Designing a minibinder against CB1 cannabinoid receptor-interacting protein 1

The starting design is a helical minibinder of 92 residues that rests its second and third helices against the target, vertebrate CB1 cannabinoid receptor-interacting protein 1.

Target sequence: MGDIPGLVRISVSLRIQPNDGAVYFKVDGQRFGQNRTIKLLTGAKYKIEVSLRPGTVQATTMGIGGVNVPLEEKSRDAQVASYTGIYDTEGVPHTKSGERQPIQVNMQFNDIGVFETVWQVKFYNYHKRDHCQWGNSFGSIEYECKPNETRSLMWINKETFH

Starting binder sequence: PSVDEAQDILERENERLARFVERVRREAARARSEREKERLLARYYPRLMRLVRRMNNYFDEAKRQRMTEEQKERLEQLRIEQLNVMDEFSDL

Co-folded model of the target and the binder:
């Protein structure tokens, strides 16, 4: 009854709606520690897809930058569970020149704790939508995670952009 | 061109791109209004994009060829440099 998976893989993808457009990142220059910065538009809707491995893992809620992202189960088998949601950036201010926005990302799971990470993001106004595409496209961000002993948190072992 | 030749060209083109953006930055700093700055940037945007597109052709050509791990790393660094210079333009 106390069995929990020793390893949880979380894959998150973002697609700009309505045309399922690609999302881009860039590797920052030296002054930002060469972190990856995700590039998003303000006033846009992003389809979020979450894949969880093993398929026994159940998500309940997700948050991005303080915005609630309700997840709907799309499919589930023994190997993988899939969910979708919409991240709406309406009302998010654009990022000022030379800055990056650290955005809290969390996901609550049944019985195995909370996933938490921080994304570095730059938000662009619509008139700079071409600049928002100056980067590398990515399909998903994958996290390899390990629940802690009390099932209150997951530690992130590895983060990979695909 | 060979992978090494394409990478040599890309290195020189990144230096050219950086000098171009620095010149635009200095001219933008002398603008007397936000409207004047925006007109200046709009005039330079097509030239920026021509330089970027030419570079992208060399990136694409190199990617179509077999590369050593060292060549892959160099090409990645050249791309990172290009994108950072473009970000500098975007922030003007």
């Amino acid at each position: 009854m106390g069995d929990i998976p020793g390893l949880v893989r979380i894959s998150v993808s973002l697609r700009i709606q309505p045309n399922d457009g690609a999302v881009y990142f860039k590797v920052d220059g030296q002054r930002f520690g060469q972190n990856r910065t995700i590039k998003l538009l303000t006033g846009a809707k992003y389809k979020i897809e979450v894949s969880l491995r093993p398929g026994t893992v159940q998500a309940t809620t997700m948050g991005i930058g303080g915005v609630n992202v309700p997840l709907e189960e799309k499919s589930r088998d023994a190997q993988v569970a899939s969910y979708t949601g919409i991240y709406d950036t309406e009302g998010v201010p654009h990022t000022k020149s030379g800055e990056r926005q650290p955005i809290q990302v969390n996901m609550q799971f049944n019985d195995i704790g909370v996933f938490e990470t921080v994304w570095q993001v730059k938000f662009y106004n619509y008139h700079k939508r071409d600049h928002c595409q100056w980067g590398n496209s990515f399909g998903s961000i994958e996290y390899e995670c390990k629940p802690n002993e009390t099932r209150s948190l997951m530690w992130i072992n590895k983060e990979t952009f695909h | 061109p060979s992978v090494d030749e394409a990478q040599d060209i890309l290195e020189r083109e990144n230096e050219r791109l950086a000098r171009f953006v620095e010149r635009v930055r200095r001219e933008a700093a002398r603008a007397r209004s936000e409207r004047e700055k925006e007109r200046l940037l709009a005039r330079y945007y097509p030239r920026l994009m021509r330089l970027v597109r030419r570079m992208n052709n060399y990136f694409d050509e190199a990617k179509r060829q077999r590369m050593t791990e060292e060549q892959k790393e160099r090409l990645e660094q050249l791309r990172i440099e290009q994108l950072n210079v473009m970000d500098e333009f975007s922030d003007l």

The binder meets the target mainly at loops and the strands beside them. Tyr45, Leu48 and Met49 from binder helix 2 join Leu83, Met86 and Ser90 from helix 3 around the target's Trp134. Nearby, the binder's Asp87 and Asp91 face a positively charged patch formed by the target's Lys26, Arg100 and Lys122. Other helix 3 residues add hydrogen bonds and packing along the edges.

Every structure and binding effect described here is a computational prediction, with no experimental measurement behind it. Each candidate is made from the best design so far and compared with it.

1. M49Y is predicted to be severely damaging. Met49, in binder helix 2, packs against the target's Trp134. With tyrosine in its place, the binder cannot be positioned on the target with confidence, so there are no reliable new contacts to examine. A plausible reading is that a broad, rigid ring does not fit where the flexible methionine does. Met49 is kept.

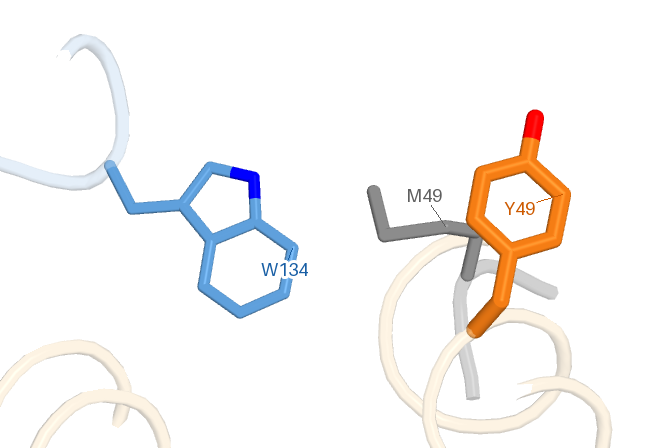
The M49Y mutation beside target Trp134, with the old side chain in gray, the new one in orange and target residues in blue. Here and below, any dashes link polar atoms that lie close in one sampled model; the discussion ignores those that don't recur across predictions.

2. With M86W, predicted affinity decreases sharply. The binder's Met86 packs on the same target tryptophan from helix 3, and the mutant again yields no trustworthy binding arrangement. Two tryptophans can stack well when there is room, but this position probably lacks space for a second double ring. The mutation is dropped.

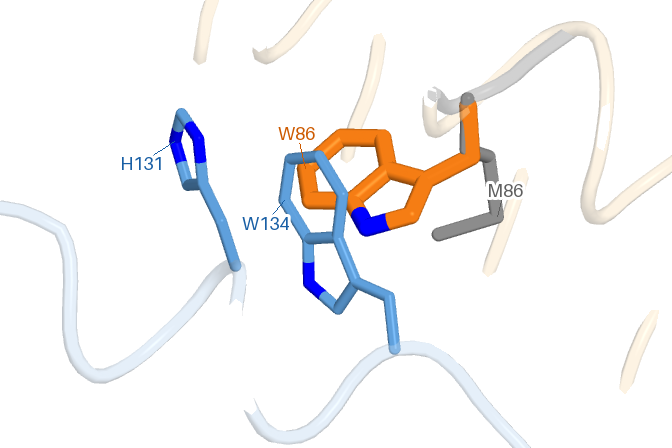
The M86W variant laid onto the earlier design's pose, with target His131 and Trp134.

3. The M49Q candidate is predicted to bind much more weakly. Glutamine is close to methionine in length and flexibility, but it ends in a polar amide. It makes no consistent contact with the target, so the packing of this position on Trp134 is lost. Together with the tyrosine result, this suggests that position 49 needs both moderate size and a nonpolar surface, and methionine stays.

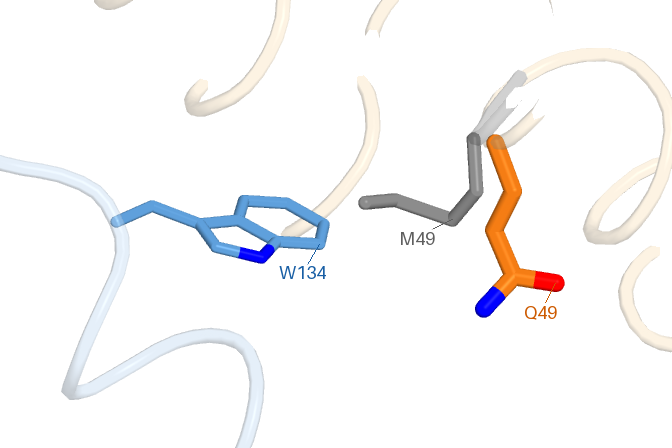
Binder position 49 in the M49Q candidate, shown with target Trp134.

4. D87E is predicted to be advantageous. Asp87, in binder helix 3, packs on the target's Lys26 and forms salt bridges with Lys26, Arg100 and Lys122. Glutamate carries the same charge one carbon farther out. In this model it bridges to Lys39 and Lys122, hydrogen bonds to Tyr124, and packs against Lys26, Lys122 and Tyr124. The extra reach probably lets the acid settle more fully into the basic patch. D87E is carried forward.

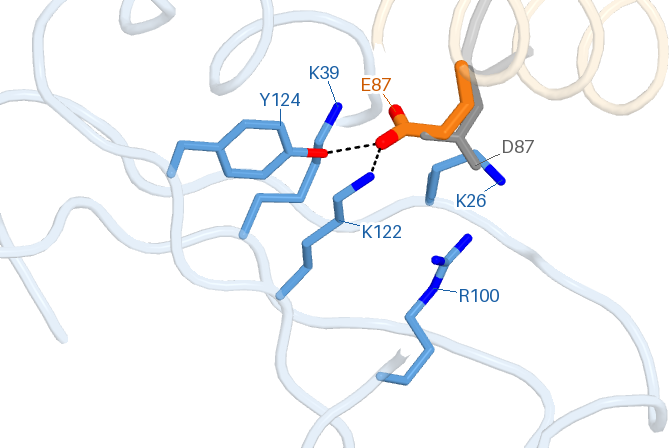
The D87E mutation among target Lys26, Lys39, Arg100, Lys122 and Tyr124.

5. Predicted affinity increases when N84D is added. The binder's Asn84, about a helical turn from position 87, hydrogen bonds to the target's Lys26. Aspartate has nearly the same shape but turns that contact into a salt bridge. It also hydrogen bonds to the backbone of Gly29 and packs on Gly29, Arg31 and Phe32. Its binder neighbors gain as well: Leu83 packs on Lys26, and Glu88 packs on Arg31 and forms a salt bridge with it. These gains appear to outweigh the nearby like charge of the target's Asp28. The best design so far now carries N84D/D87E.

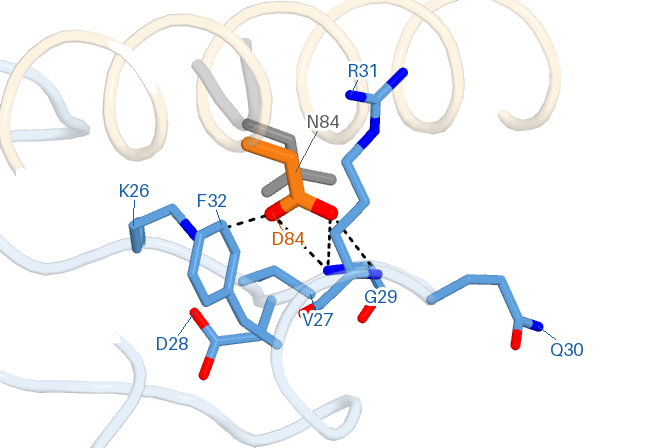
The N84D mutation next to the target segment from Lys26 to Phe32.

6. L48M is predicted to be tolerated, with no clear gain or loss. Leu48 is part of the binder's helix 2 contact with target Trp134, and methionine packs on the same ring. Both side chains are nonpolar and of similar volume, which may explain why either serves. With no advantage to the exchange, leucine is retained.

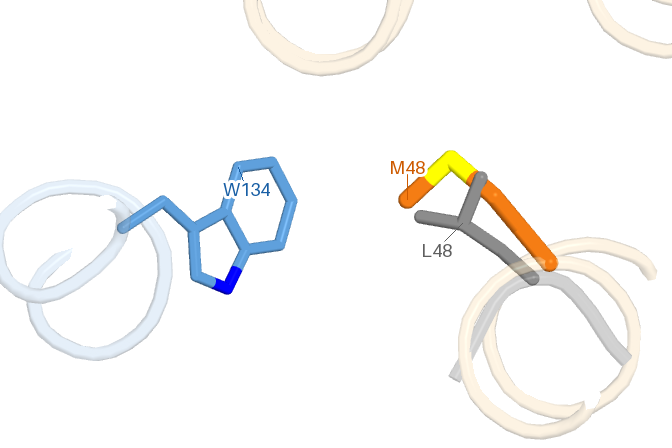
The L48M mutation against target Trp134.

7. D91Q is far inferior by the score. Asp91, near the binder's C-terminus, forms a salt bridge with the target's Lys122 and hydrogen bonds with the loop at Ser97 and Gly98. Glutamine keeps the Gly98 bond and packs on Ser97 and Phe32, but it loses the salt bridge and the hydrogen bond to Ser97. Elsewhere in the binder, Glu87 gains packing on Lys26 while Leu48 loses touch with Trp134. The missing charge is a likely cause, although the added length may also matter. Asp91 remains.

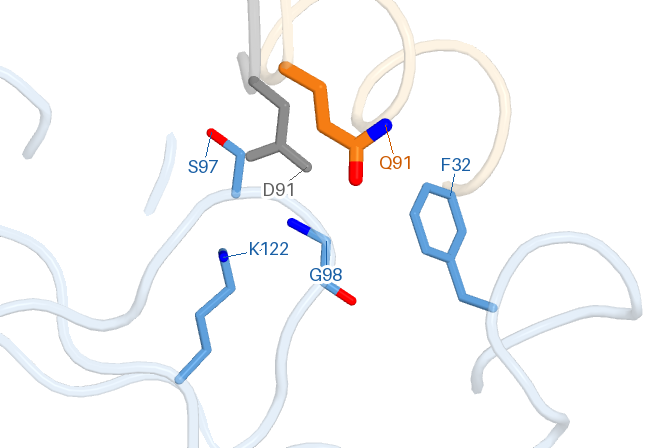
The D91Q mutation with target Phe32, Ser97, Gly98 and Lys122.

8. The R79A candidate is predicted to bind more weakly. From binder helix 3, Arg79 hydrogen bonds to the backbone of the target's Gly135, immediately after Trp134. Alanine is short, has no polar side-chain group and makes no lasting contact with the target. The binder's Glu87 picks up packing on Lys26, but this apparently does not make up for the lost hold on the loop. The mutation is not adopted.

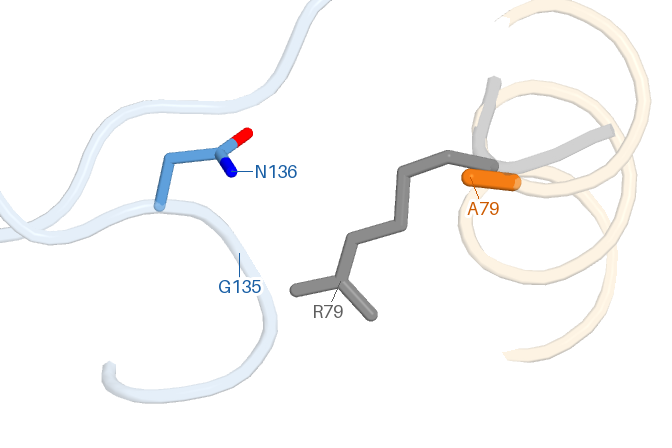
The R79A mutation near target Gly135 and Asn136.

9. D84E lowers predicted affinity. The binder's Asp84 fits against the target loop at Gly29, Arg31 and Phe32 while pairing with Lys26. Glutamate preserves the charge, yet only grazes Lys26 and Asp28, and the binder's Glu88 loses both its packing and its salt bridge with Arg31. The same lengthening that helps at position 87 seems to spoil a close fit here, so aspartate is kept.

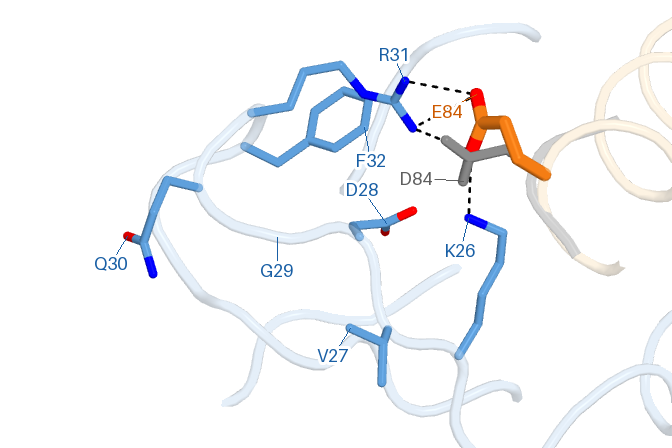
The D84E mutation beside target Lys26, Asp28, Gly29, Arg31 and Phe32.

10. D91Y is predicted to be highly damaging. It replaces the binder's small acid, which links the target's Ser97, Gly98 and Lys122, with a large neutral ring. The resulting complex is too uncertain for its contacts to be interpreted. Tyrosine and glutamine both remove the charge and add bulk, so the two results suggest a preference for a compact acid without separating those properties. The design keeps Asp91.

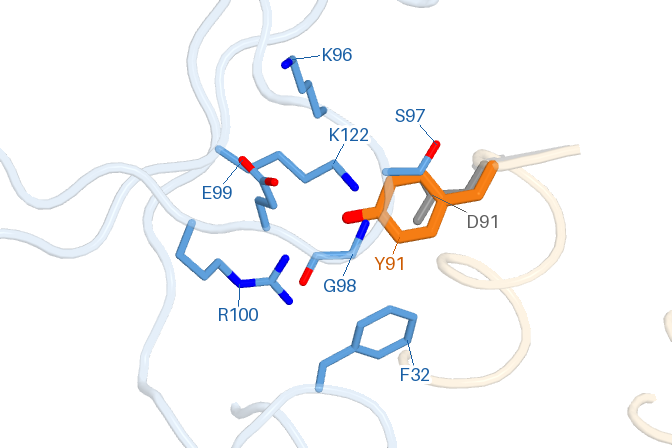
The D91Y variant laid onto the earlier design's pose, near target Phe32, Ser97, Gly98, Arg100 and Lys122.

11. R79N leaves predicted affinity essentially unchanged. The binder's arginine bonds to the backbone of target Gly135, whereas asparagine hydrogen bonds to the next residue, Asn136. Since alanine fares worse at this position, a polar link to the loop seems to matter more than positive charge or length. Asparagine offers no improvement, and Arg79 stays.

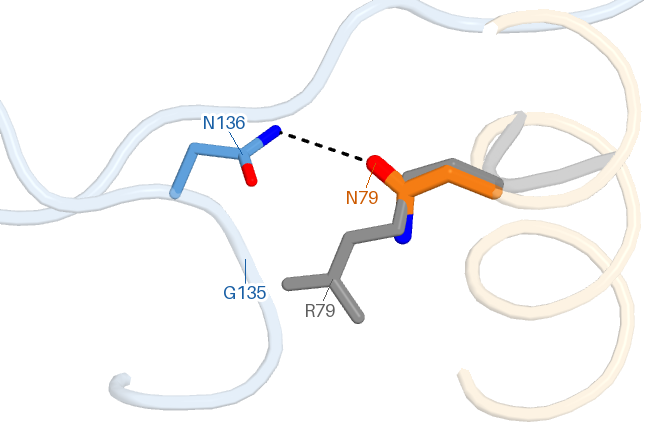
The R79N mutation alongside target Gly135 and Asn136.

12. I80V scores about level with the best design so far. Ile80, in binder helix 3, packs on the target's Val27, and the smaller valine preserves that nonpolar contact. Nearby in the binder, Glu87 gains packing on Lys26 and Asp84 loses its packing on Phe32. The carbon removed from position 80 appears to contribute little overall. Isoleucine is retained.

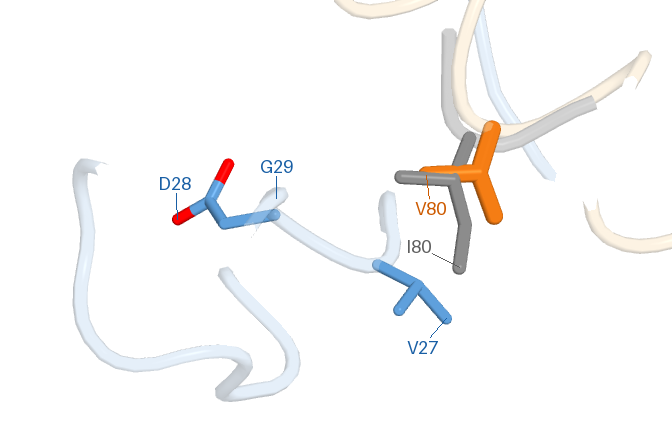
The I80V mutation with target Val27, Asp28 and Gly29.

13. S90W brings a large decrease in predicted affinity. The binder's Ser90 packs on and hydrogen bonds to the target's His131, and makes a backbone hydrogen bond with Lys128. Tryptophan still engages His131 but gives up the Lys128 bond. More strikingly, the binder's Tyr45, Leu48 and Met49 all lose contact with Trp134. New contacts from binder Ile80 and Glu81 to the target loop at Asp28, Gly29 and Gln30 do not compensate. The large ring probably prevents helix 2 from closing on Trp134, and the mutation is discarded.

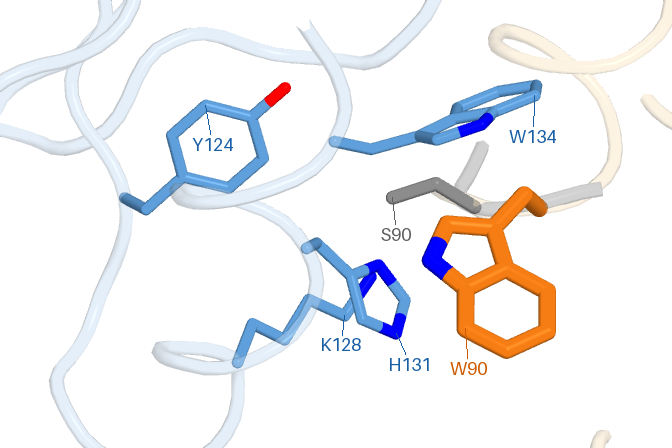
The S90W mutation near target Tyr124, Lys128, His131 and Trp134.

14. The S90E candidate is predicted to bind far more weakly. Locally, the glutamate looks attractive. It trades the serine's Lys128 bond for salt bridges with the target's Lys26, Lys39 and Lys122, hydrogen bonds to Tyr124 and His131, and packs on Trp134. However, the whole binder shifts. Its Leu83 and Asp84 gain contacts with Arg31, but Leu48 and Met49 leave Trp134, and Arg79 loses its bond to Gly135. As with tryptophan, a larger residue here seems to cost more around Trp134 than it earns elsewhere. Ser90 is kept.

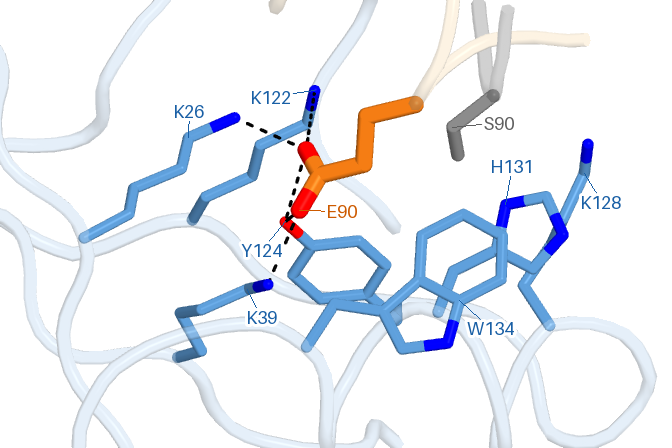
The S90E mutation with target Lys26, Lys39, Lys122, Tyr124, Lys128, His131 and Trp134.

15. E76Q is predicted to be neutral. Glu76 lies at the edge of the interface on binder helix 3 and only brushes the target's Val27. Glutamine makes no persistent target contact. Removing the charge probably matters little because it has no partner on the target, and the mutation is not carried forward.

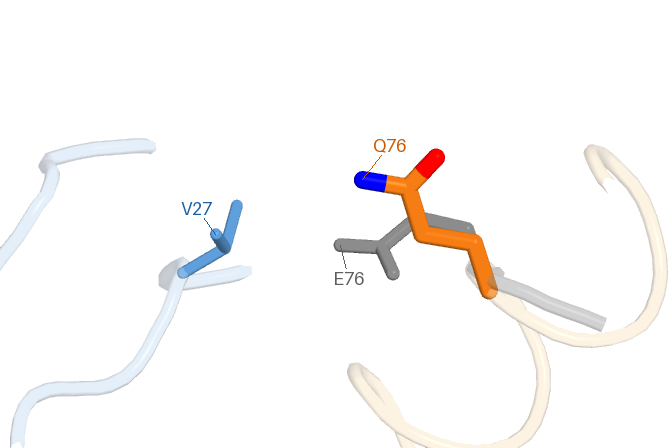
The E76Q mutation in the vicinity of target Val27.

The best design overall is N84D/D87E, which has a confidently modelled interface and is predicted to bind much more tightly than the starting design.

Final binder sequence: PSVDEAQDILERENERLARFVERVRREAARARSEREKERLLARYYPRLMRLVRRMNNYFDEAKRQRMTEEQKERLEQLRIEQLDVMEEFSDL

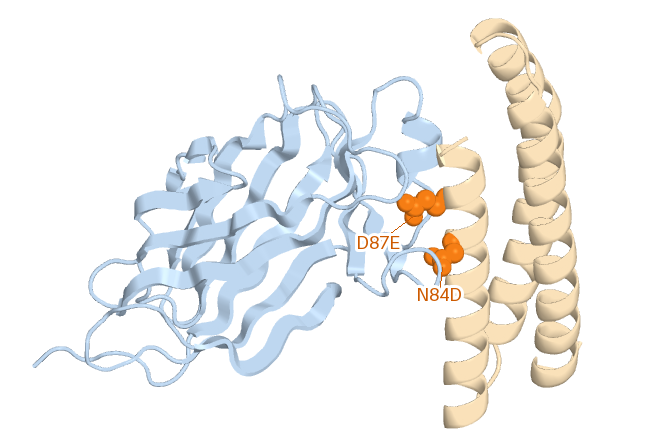
The final complex, with the target in pale blue, the binder in pale orange and the side chains changed by N84D/D87E as orange spheres.

The predictions favor a binder that surrounds the target's Trp134 with well-fitted, mostly nonpolar side chains, here Tyr45, Leu48, Met49, Leu83 and Met86. Leucine or methionine serves at position 48, while methionine is preferred to the alternatives tried at 49 and 86. A small serine at 90 appears to keep this cluster seated. At the edges, position 79 favors a hydrogen bond to the target's Gly135 or Asn136, position 80 accepts isoleucine or valine against Val27, and the charge at 76 matters little.

The predictions also favor acids of the right length facing the target's basic residues. The binder's short Asp84 pairs with Lys26, Glu88 with Arg31, and Asp91 with Lys122. The longer Glu87 reaches Lys26, Arg100 and Lys122 in the final model, although its exact partners vary between models. The changes to avoid are large rings at 49, 86, 90 or 91, glutamine at 49 or 91, alanine at 79, and glutamate at 84 or 90. New salt bridges are not expected to help if they come at the cost of the packing around Trp134.